The target is a DUF86 domain-containing protein from Cyanophyceae: MVKELSFEDFCQDRRTIKASLYGLAVIGEASANLLPEVAKLYPQIPWRQMRGMRNIAVHEYFQVDLEIIWETIQTDLPGLYSALKELI

The starting design is a 64-residue minibinder: SIEVEQLKNLLEEIKQVKDNDEKLRILKEAEAITKKGRHSDDREARIKAFIILLLILIHYELSL

Predicted structure:
């Protein structure tokens, strides 16, 4: 999984990079299609950051900042998972 | 709600599979269920389904 890979291993695995970009893009698209009422109901969730993940995926295609992708996955997503899990 | 229960089952399933193609199938199935139910009169179920969809998506990303 991503936790089993080092950053160097991630950077050399084009299949995993493409899959990660897809996942970030889908998270961002889903968050952008969020009903406004959900965002008002749970203001503690950083919806703007989640919507921004689509932009990260798009920019990598042209600029390839793999460190930003890696940091998003390793640093940001676990906390978002925990926060969202509390809502159900 | 049938959609919420289906999504909860998919969330548990994606935690147990290791194959990335199977994970992608689960993710796409979850998206389809949420899209089908987005016009439901049950507001609480729609919100819960959306939250569970996000959990599935984030798990997919974390588990690649």
């Amino acid at each position: 999984m991503v936790k089993e890979l080092s950053f160097e291993d991630f950077c050399q695995d084009r299949r995993t990079i493409k899959a990660s970009l897809y996942g970030l893009a889908v998270i961002g698209e889903a968050s952008a299609n969020l009903l406004p009422e959900v965002a008002k109901l749970y203001p503690q969730i950083p919806w703007r950051q989640m919507r921004g993940m689509r932009n990260i995926a798009v920019h990598e295609y042209f600029q390839v900042d793999l460190e930003i992708i890696w940091e998003t996955i390793q640093t940001d997503l676990p906390g978002l998972y925990s926060a969202l899990k509390e809502l159900i | 709600s049938i959609e919420v229960e289906q999504l909860k089952n998919l969330l548990e399933e994606i935690k147990q599979v290791k194959d990335n193609d199977e994970k992608l199938r689960i993710l796409k199935e979850a998206e389809a269920i949420t899209k089908k139910g987005r016009h439901s009169d049950d507001r609480e179920a729609r919100i819960k389904a959306f939250i569970i969809l996000l959990l599935i998506l984030i798990h997919y990303e974390l588990s690649l």

The site is a largely helical, hydrophobic surface. Target residues Ala19 to Leu34 line one side and Ile73 to Ile88 the other, with Glu37 toward one end. The binder lays its third helix along this surface, while its second helix reaches target Tyr22.

All structures and effects on binding here are computed predictions, not measurements. Each candidate makes one replacement in the template, meaning the best design so far.

## Candidate 1: R43L

Binder Arg43, in helix 3, forms a salt bridge with target Glu37. What R43L does, in the prediction, is reduce binding. Leucine still touches Glu37 but cannot complement its charge, which likely explains the loss. Arginine stays.

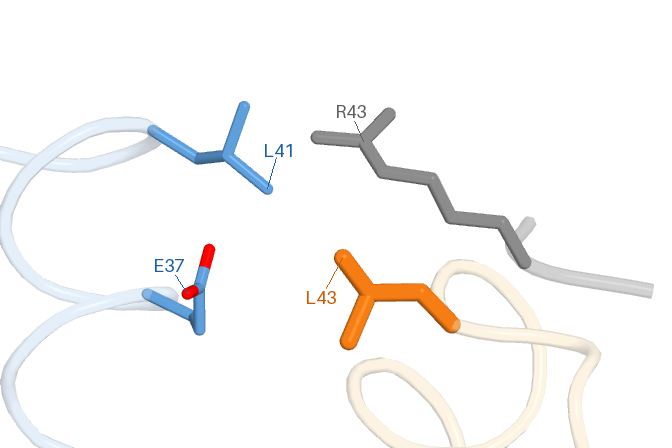
R43L is shown with the old side chain gray, the new one orange, and target Glu37 and Leu41 blue. In every panel, a dashed line is a polar contact in that particular model; the description keeps to bonds found in a majority of the models.

## Candidate 2: K23W

Binder Lys23, in helix 2, has no lasting target contact. In the K23W variant, the predicted hold on the target is weaker. Tryptophan finds no steady partner either, and scattered changes elsewhere offer no clear explanation.

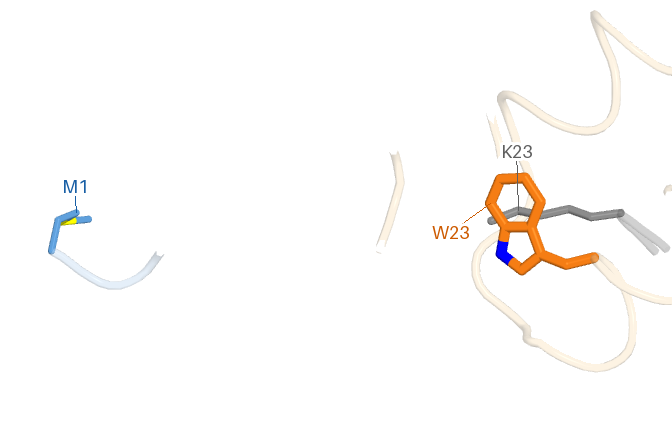
K23W is shown with target Met1.

## Candidate 3: S63I

Binder Ser63 ends helix 3 without consistently touching the target. Carrying S63I, the design is expected to bind far more weakly than the template. Isoleucine only grazes target Met1, and the contacts do not account for so large a drop.

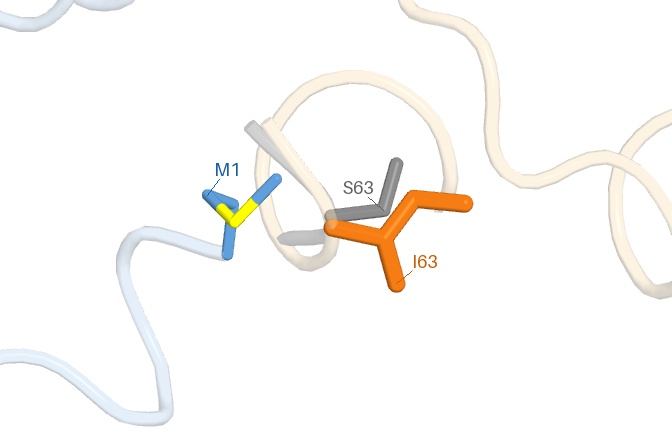
S63I appears with target Met1.

## Candidate 4: L57K

Binder Leu57, in helix 3, rests against target Val26 and Ile27. Per the model, binding after L57K falls far below the template's. The binder cannot be placed reliably, so its new contacts are unknown. Burying a charge against these nonpolar residues is a plausible cause.

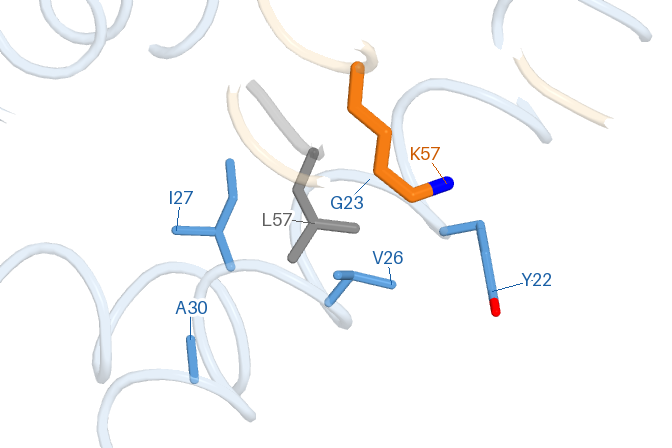
L57K is shown with target Tyr22, Gly23, Val26, Ile27 and Ala30.

## Candidate 5: Y60H

Binder Tyr60, late in helix 3, lies against target Tyr22 and Gly23. Y60H basically leaves predicted binding as it was. Histidine makes no steady contact, suggesting that the tyrosine's packing contributes little. The template keeps Tyr60.

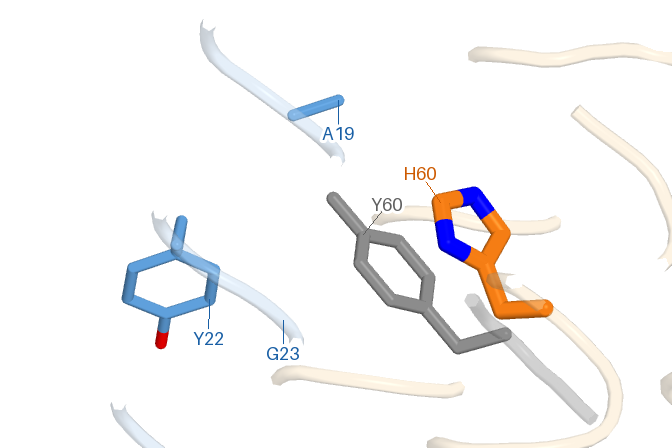
Y60H appears with target Ala19, Tyr22 and Gly23.

## Candidate 6: I58V

Binder Ile58, in helix 3, nestles among target Leu77, Leu80 and Tyr81. In the I58V variant, the modelled hold is weaker. Valine reaches the same residues but, being one carbon smaller, probably fills the space less completely.

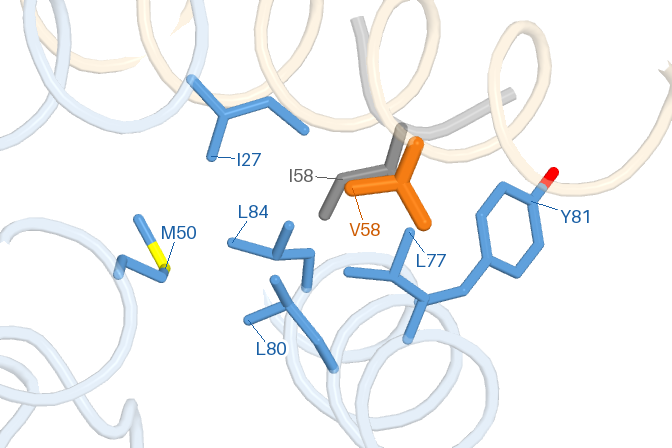
I58V is shown among target residues including Leu77, Leu80 and Tyr81.

## Candidate 7: L57I

Binder Leu57 again starts against target Val26 and Ile27. Carrying L57I, the design is predicted to bind about as well as the template. Isoleucine keeps both partners and adds target Gly23, apparently an even exchange between nonpolar residues of equal size. Leucine stays.

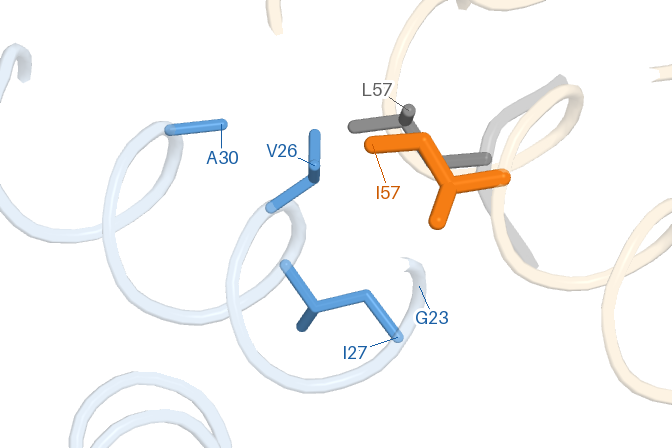
L57I appears with target Gly23, Val26, Ile27 and Ala30.

## Candidate 8: E61I

Binder Glu61, in helix 3, touches target Ser20, Gly23, Leu24, Ile73 and Leu77, and hydrogen bonds to the Leu24 backbone. Per the model, binding after E61I moves upward.

Isoleucine gives up that bond and the Ser20 contact but keeps the other neighbours. This mostly nonpolar pocket likely suits a hydrocarbon better than a carboxylate, which is costly to strip of water. Elsewhere, binder Lys28 gains a hydrogen bond to target Tyr22. E61I enters the template.

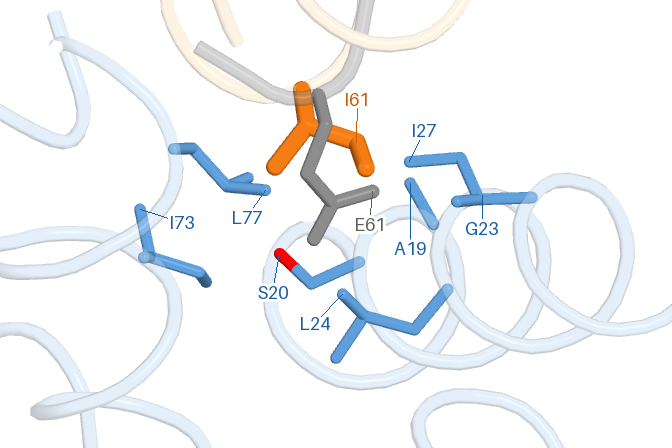
E61I is shown among target residues including Gly23, Leu24, Ile73 and Leu77.

## Candidate 9: L24V

Binder Leu24, in helix 2, leans on target Tyr22. L24V leaves computed binding essentially as it was. Valine loses that contact, and binder Lys28 loses its bond to the same tyrosine, so neither interaction seems essential. The template is unchanged.

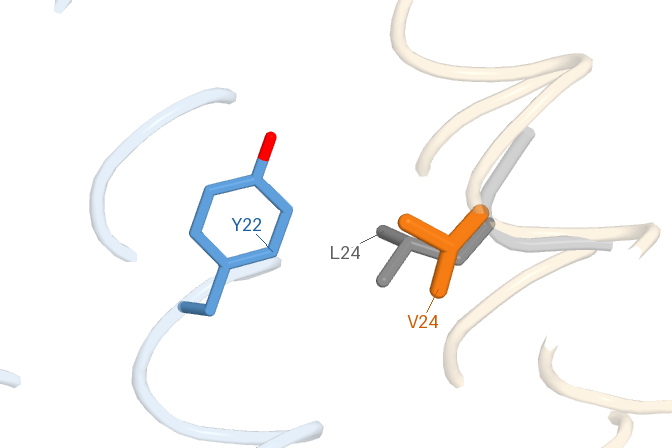
L24V appears with target Tyr22.

## Candidate 10: R43K

Binder Arg43 still pairs with target Glu37. In the R43K variant, the predicted hold is about the same. Lysine touches Glu37 without a defined salt bridge. Given leucine's result, a nearby positive charge may matter more than exact pairing. Arginine is retained.

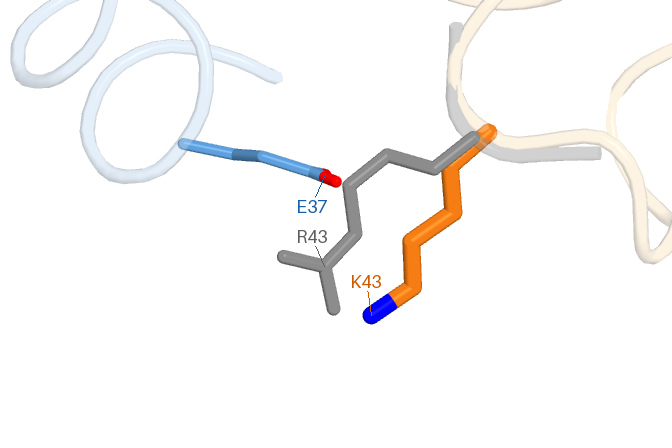
R43K is shown with target Glu37.

## Candidate 11: E31Y

In the template, binder Glu31 of helix 2 hydrogen bonds to target Tyr22. Carrying E31Y, the design is expected to bind more weakly. The new ring makes no lasting target contact, and binder Lys28 also loses its bond to Tyr22. A bulky aromatic may fit this edge poorly.

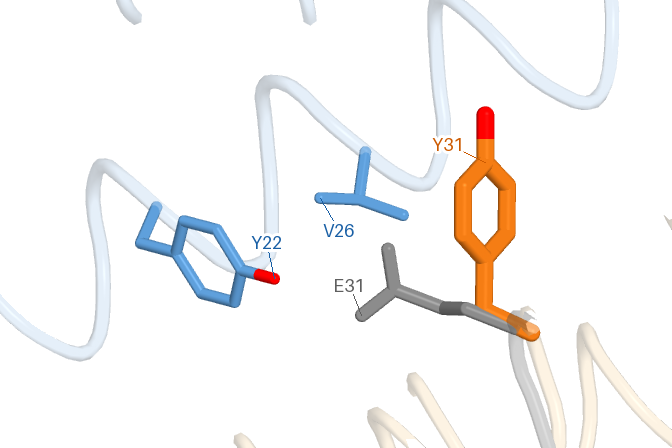
E31Y appears with target Tyr22 and Val26.

## Candidate 12: L54Y

Binder Leu54, midway along helix 3, meets target Ile27, Trp47, Met50 and Leu84. Per the model, binding after L54Y moves downward. Tyrosine additionally reaches target Ala30, Ser31 and Leu34, hydrogen bonding to the first two. These gains probably fail to repay the cost of crowding a large, polar-tipped ring into the pocket.

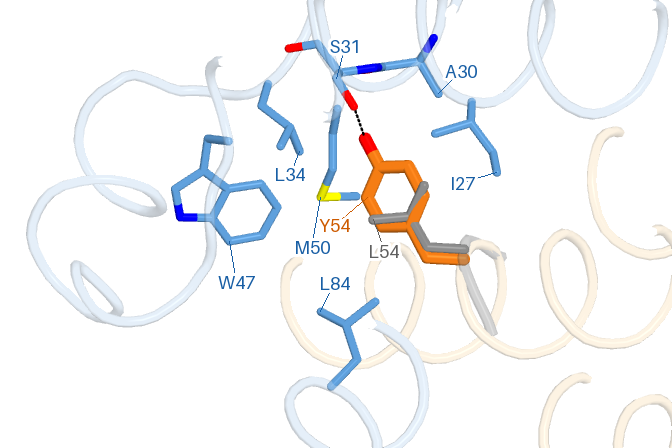
L54Y is shown with target Ile27, Ala30, Ser31, Leu34, Trp47, Met50 and Leu84.

## Candidate 13: L54I

Binder Leu54 starts in the same pocket of target Ile27, Trp47, Met50 and Leu84. What L54I does, in the prediction, is boost binding.

Isoleucine trades target Trp47 for Ala30, while binder Glu31 gains contact with target Val26 and binder Phe50 with target Asn33. Branching nearer the backbone may seat the helix better without tyrosine's bulk. L54I joins E61I in the template.

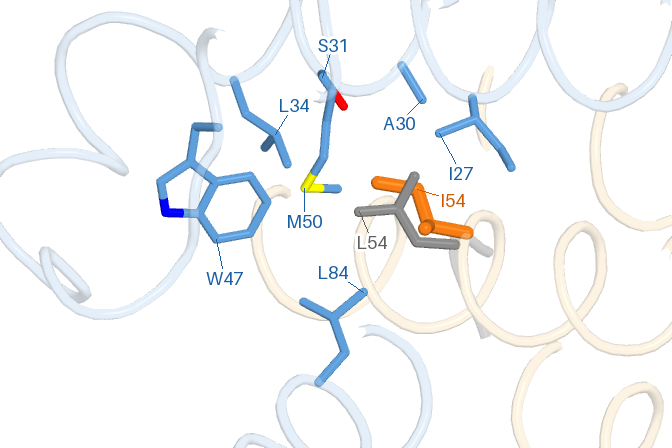
L54I appears among target residues including Ile27, Ala30, Trp47, Met50 and Leu84.

## Candidate 14: K18D

Binder Lys18 sits in a loop away from the target. In the K18D variant, the modelled hold is essentially unchanged. Aspartate is also out of contact, which likely makes the charge reversal harmless. It is not carried forward.

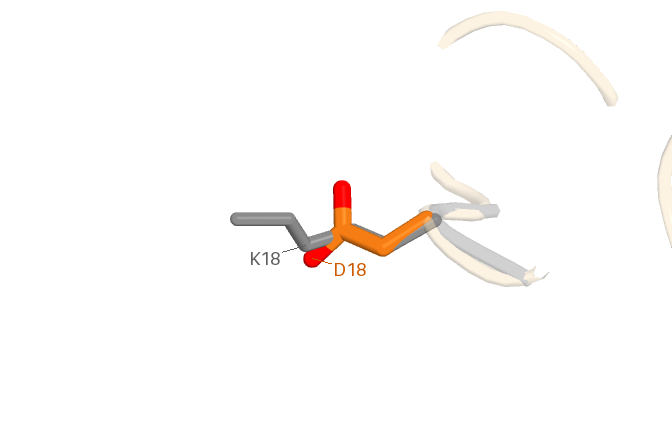
K18D is shown with no target residue close enough to draw.

## Candidate 15: L53R

Binder Leu53, in helix 3, only brushes target Ala30. Carrying L53R, the design is predicted to bind far more weakly than the template. Arginine scarcely reaches target Val26, while binder Leu27, Lys28 and Glu31 all lose interactions with target Tyr22. The leucine may support the arrangement of helices 2 and 3 in a way a long, charged residue cannot.

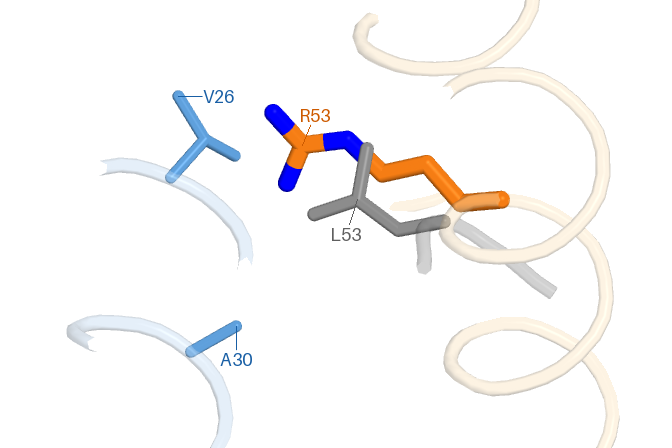
L53R appears with target Val26 and Ala30.

## Candidate 16: E31M

Binder Glu31 now touches target Val26 as well as bonding to Tyr22. Per the model, binding after E31M moves neither up nor down. Methionine keeps the Val26 contact without the hydrogen bond, so that bond seems dispensable, and a flexible chain may fit where tyrosine does not. Glutamate stays.

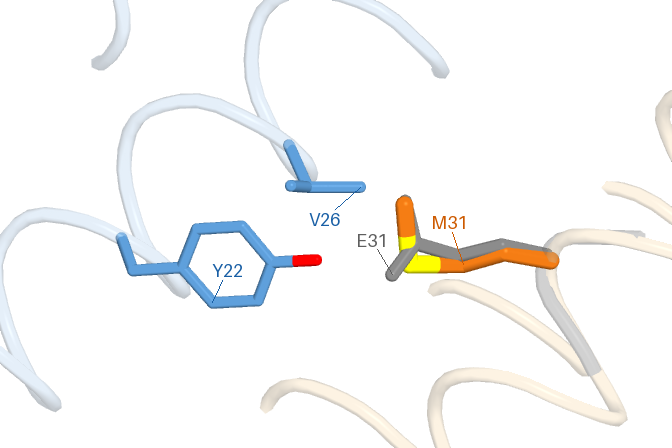
E31M is shown with target Tyr22 and Val26.

## Candidate 17: L55V

Binder Leu55, in helix 3, covers target Tyr81, Leu84, Lys85 and Ile88. L55V basically leaves predicted binding as it was. Valine loses only Ile88, perhaps offset by binder Ile51 reaching target Tyr42 and binder His59 reaching target Tyr81. Leucine is retained.

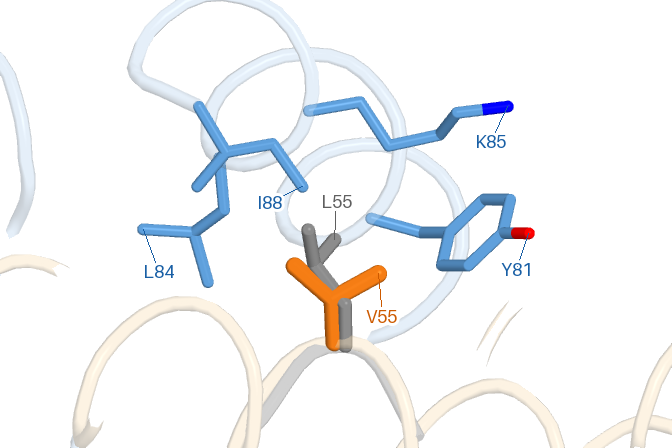
L55V appears with target Tyr81, Leu84, Lys85 and Ile88.

## Candidate 18: L57T

Binder Leu57 still lies against target Val26 and Ile27. In the L57T variant, the predicted hold is stronger.

Threonine keeps both partners and adds target Gly23. Isoleucine does that too without benefit, though in an earlier template, so threonine's smaller size may be what counts, letting the helix settle without lysine's charge. Consistent with this, binder Arg46 gains a salt bridge to target Glu37, and binder Leu24 and Leu53 meet target Tyr22 and Val26, respectively. L57T is kept.

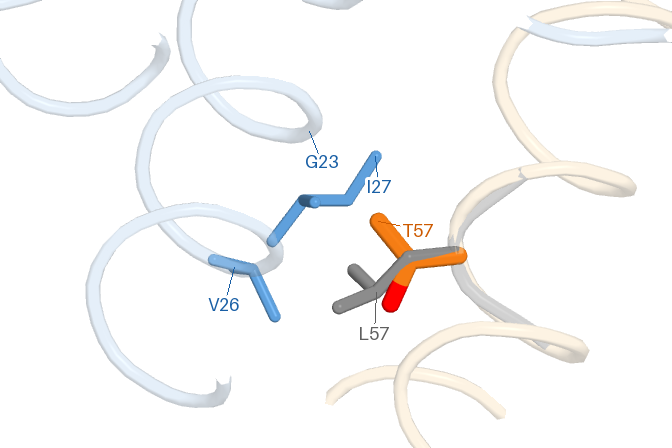
L57T is shown with target Gly23, Val26 and Ile27.

## The resulting design

The best design carries L54I/L57T/E61I and is predicted to bind far better than the start, with a confidently modelled interface.

Its sequence is: SIEVEQLKNLLEEIKQVKDNDEKLRILKEAEAITKKGRHSDDREARIKAFIILILITIHYILSL

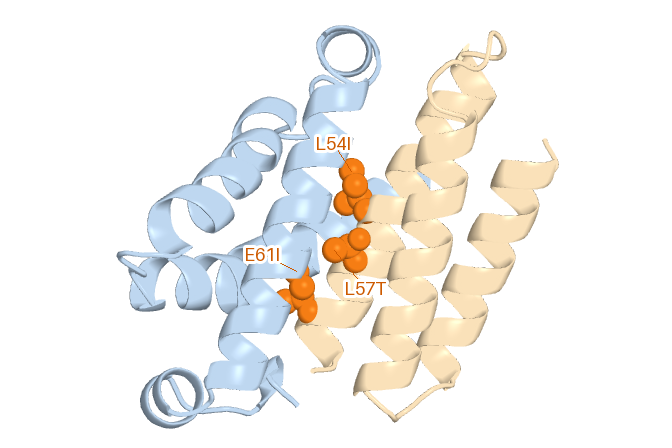
The whole complex shows the target in pale blue and the binder in pale orange, with the L54I/L57T/E61I side chains as orange spheres.

## What this target wants

The predictions favor a mostly nonpolar face on binder helix 3, with closely fitted, beta-branched residues. Isoleucine suits position 54 against target Ile27, Ala30, Met50 and Leu84, position 58 against target Leu77, Leu80 and Tyr81, and position 61 against target Leu24 and Ile73. Small, uncharged threonine suits position 57. Binder Phe50, Ile51 and Leu55 extend this face, though the first two are untested and the last tolerates valine.

At the edges, the predictions favor a positive residue at binder position 43 near target Glu37, leucine at 53, and a flexible chain at 31. They argue against the charged residues tried at 53, 57 and 61, tyrosine at 31 or 54, and shrinking Ile58. Tryptophan at 23 and isoleucine at 63 are also disfavored, for unclear reasons. In the centre of this site, good nonpolar fit appears to be worth more than added hydrogen bonds.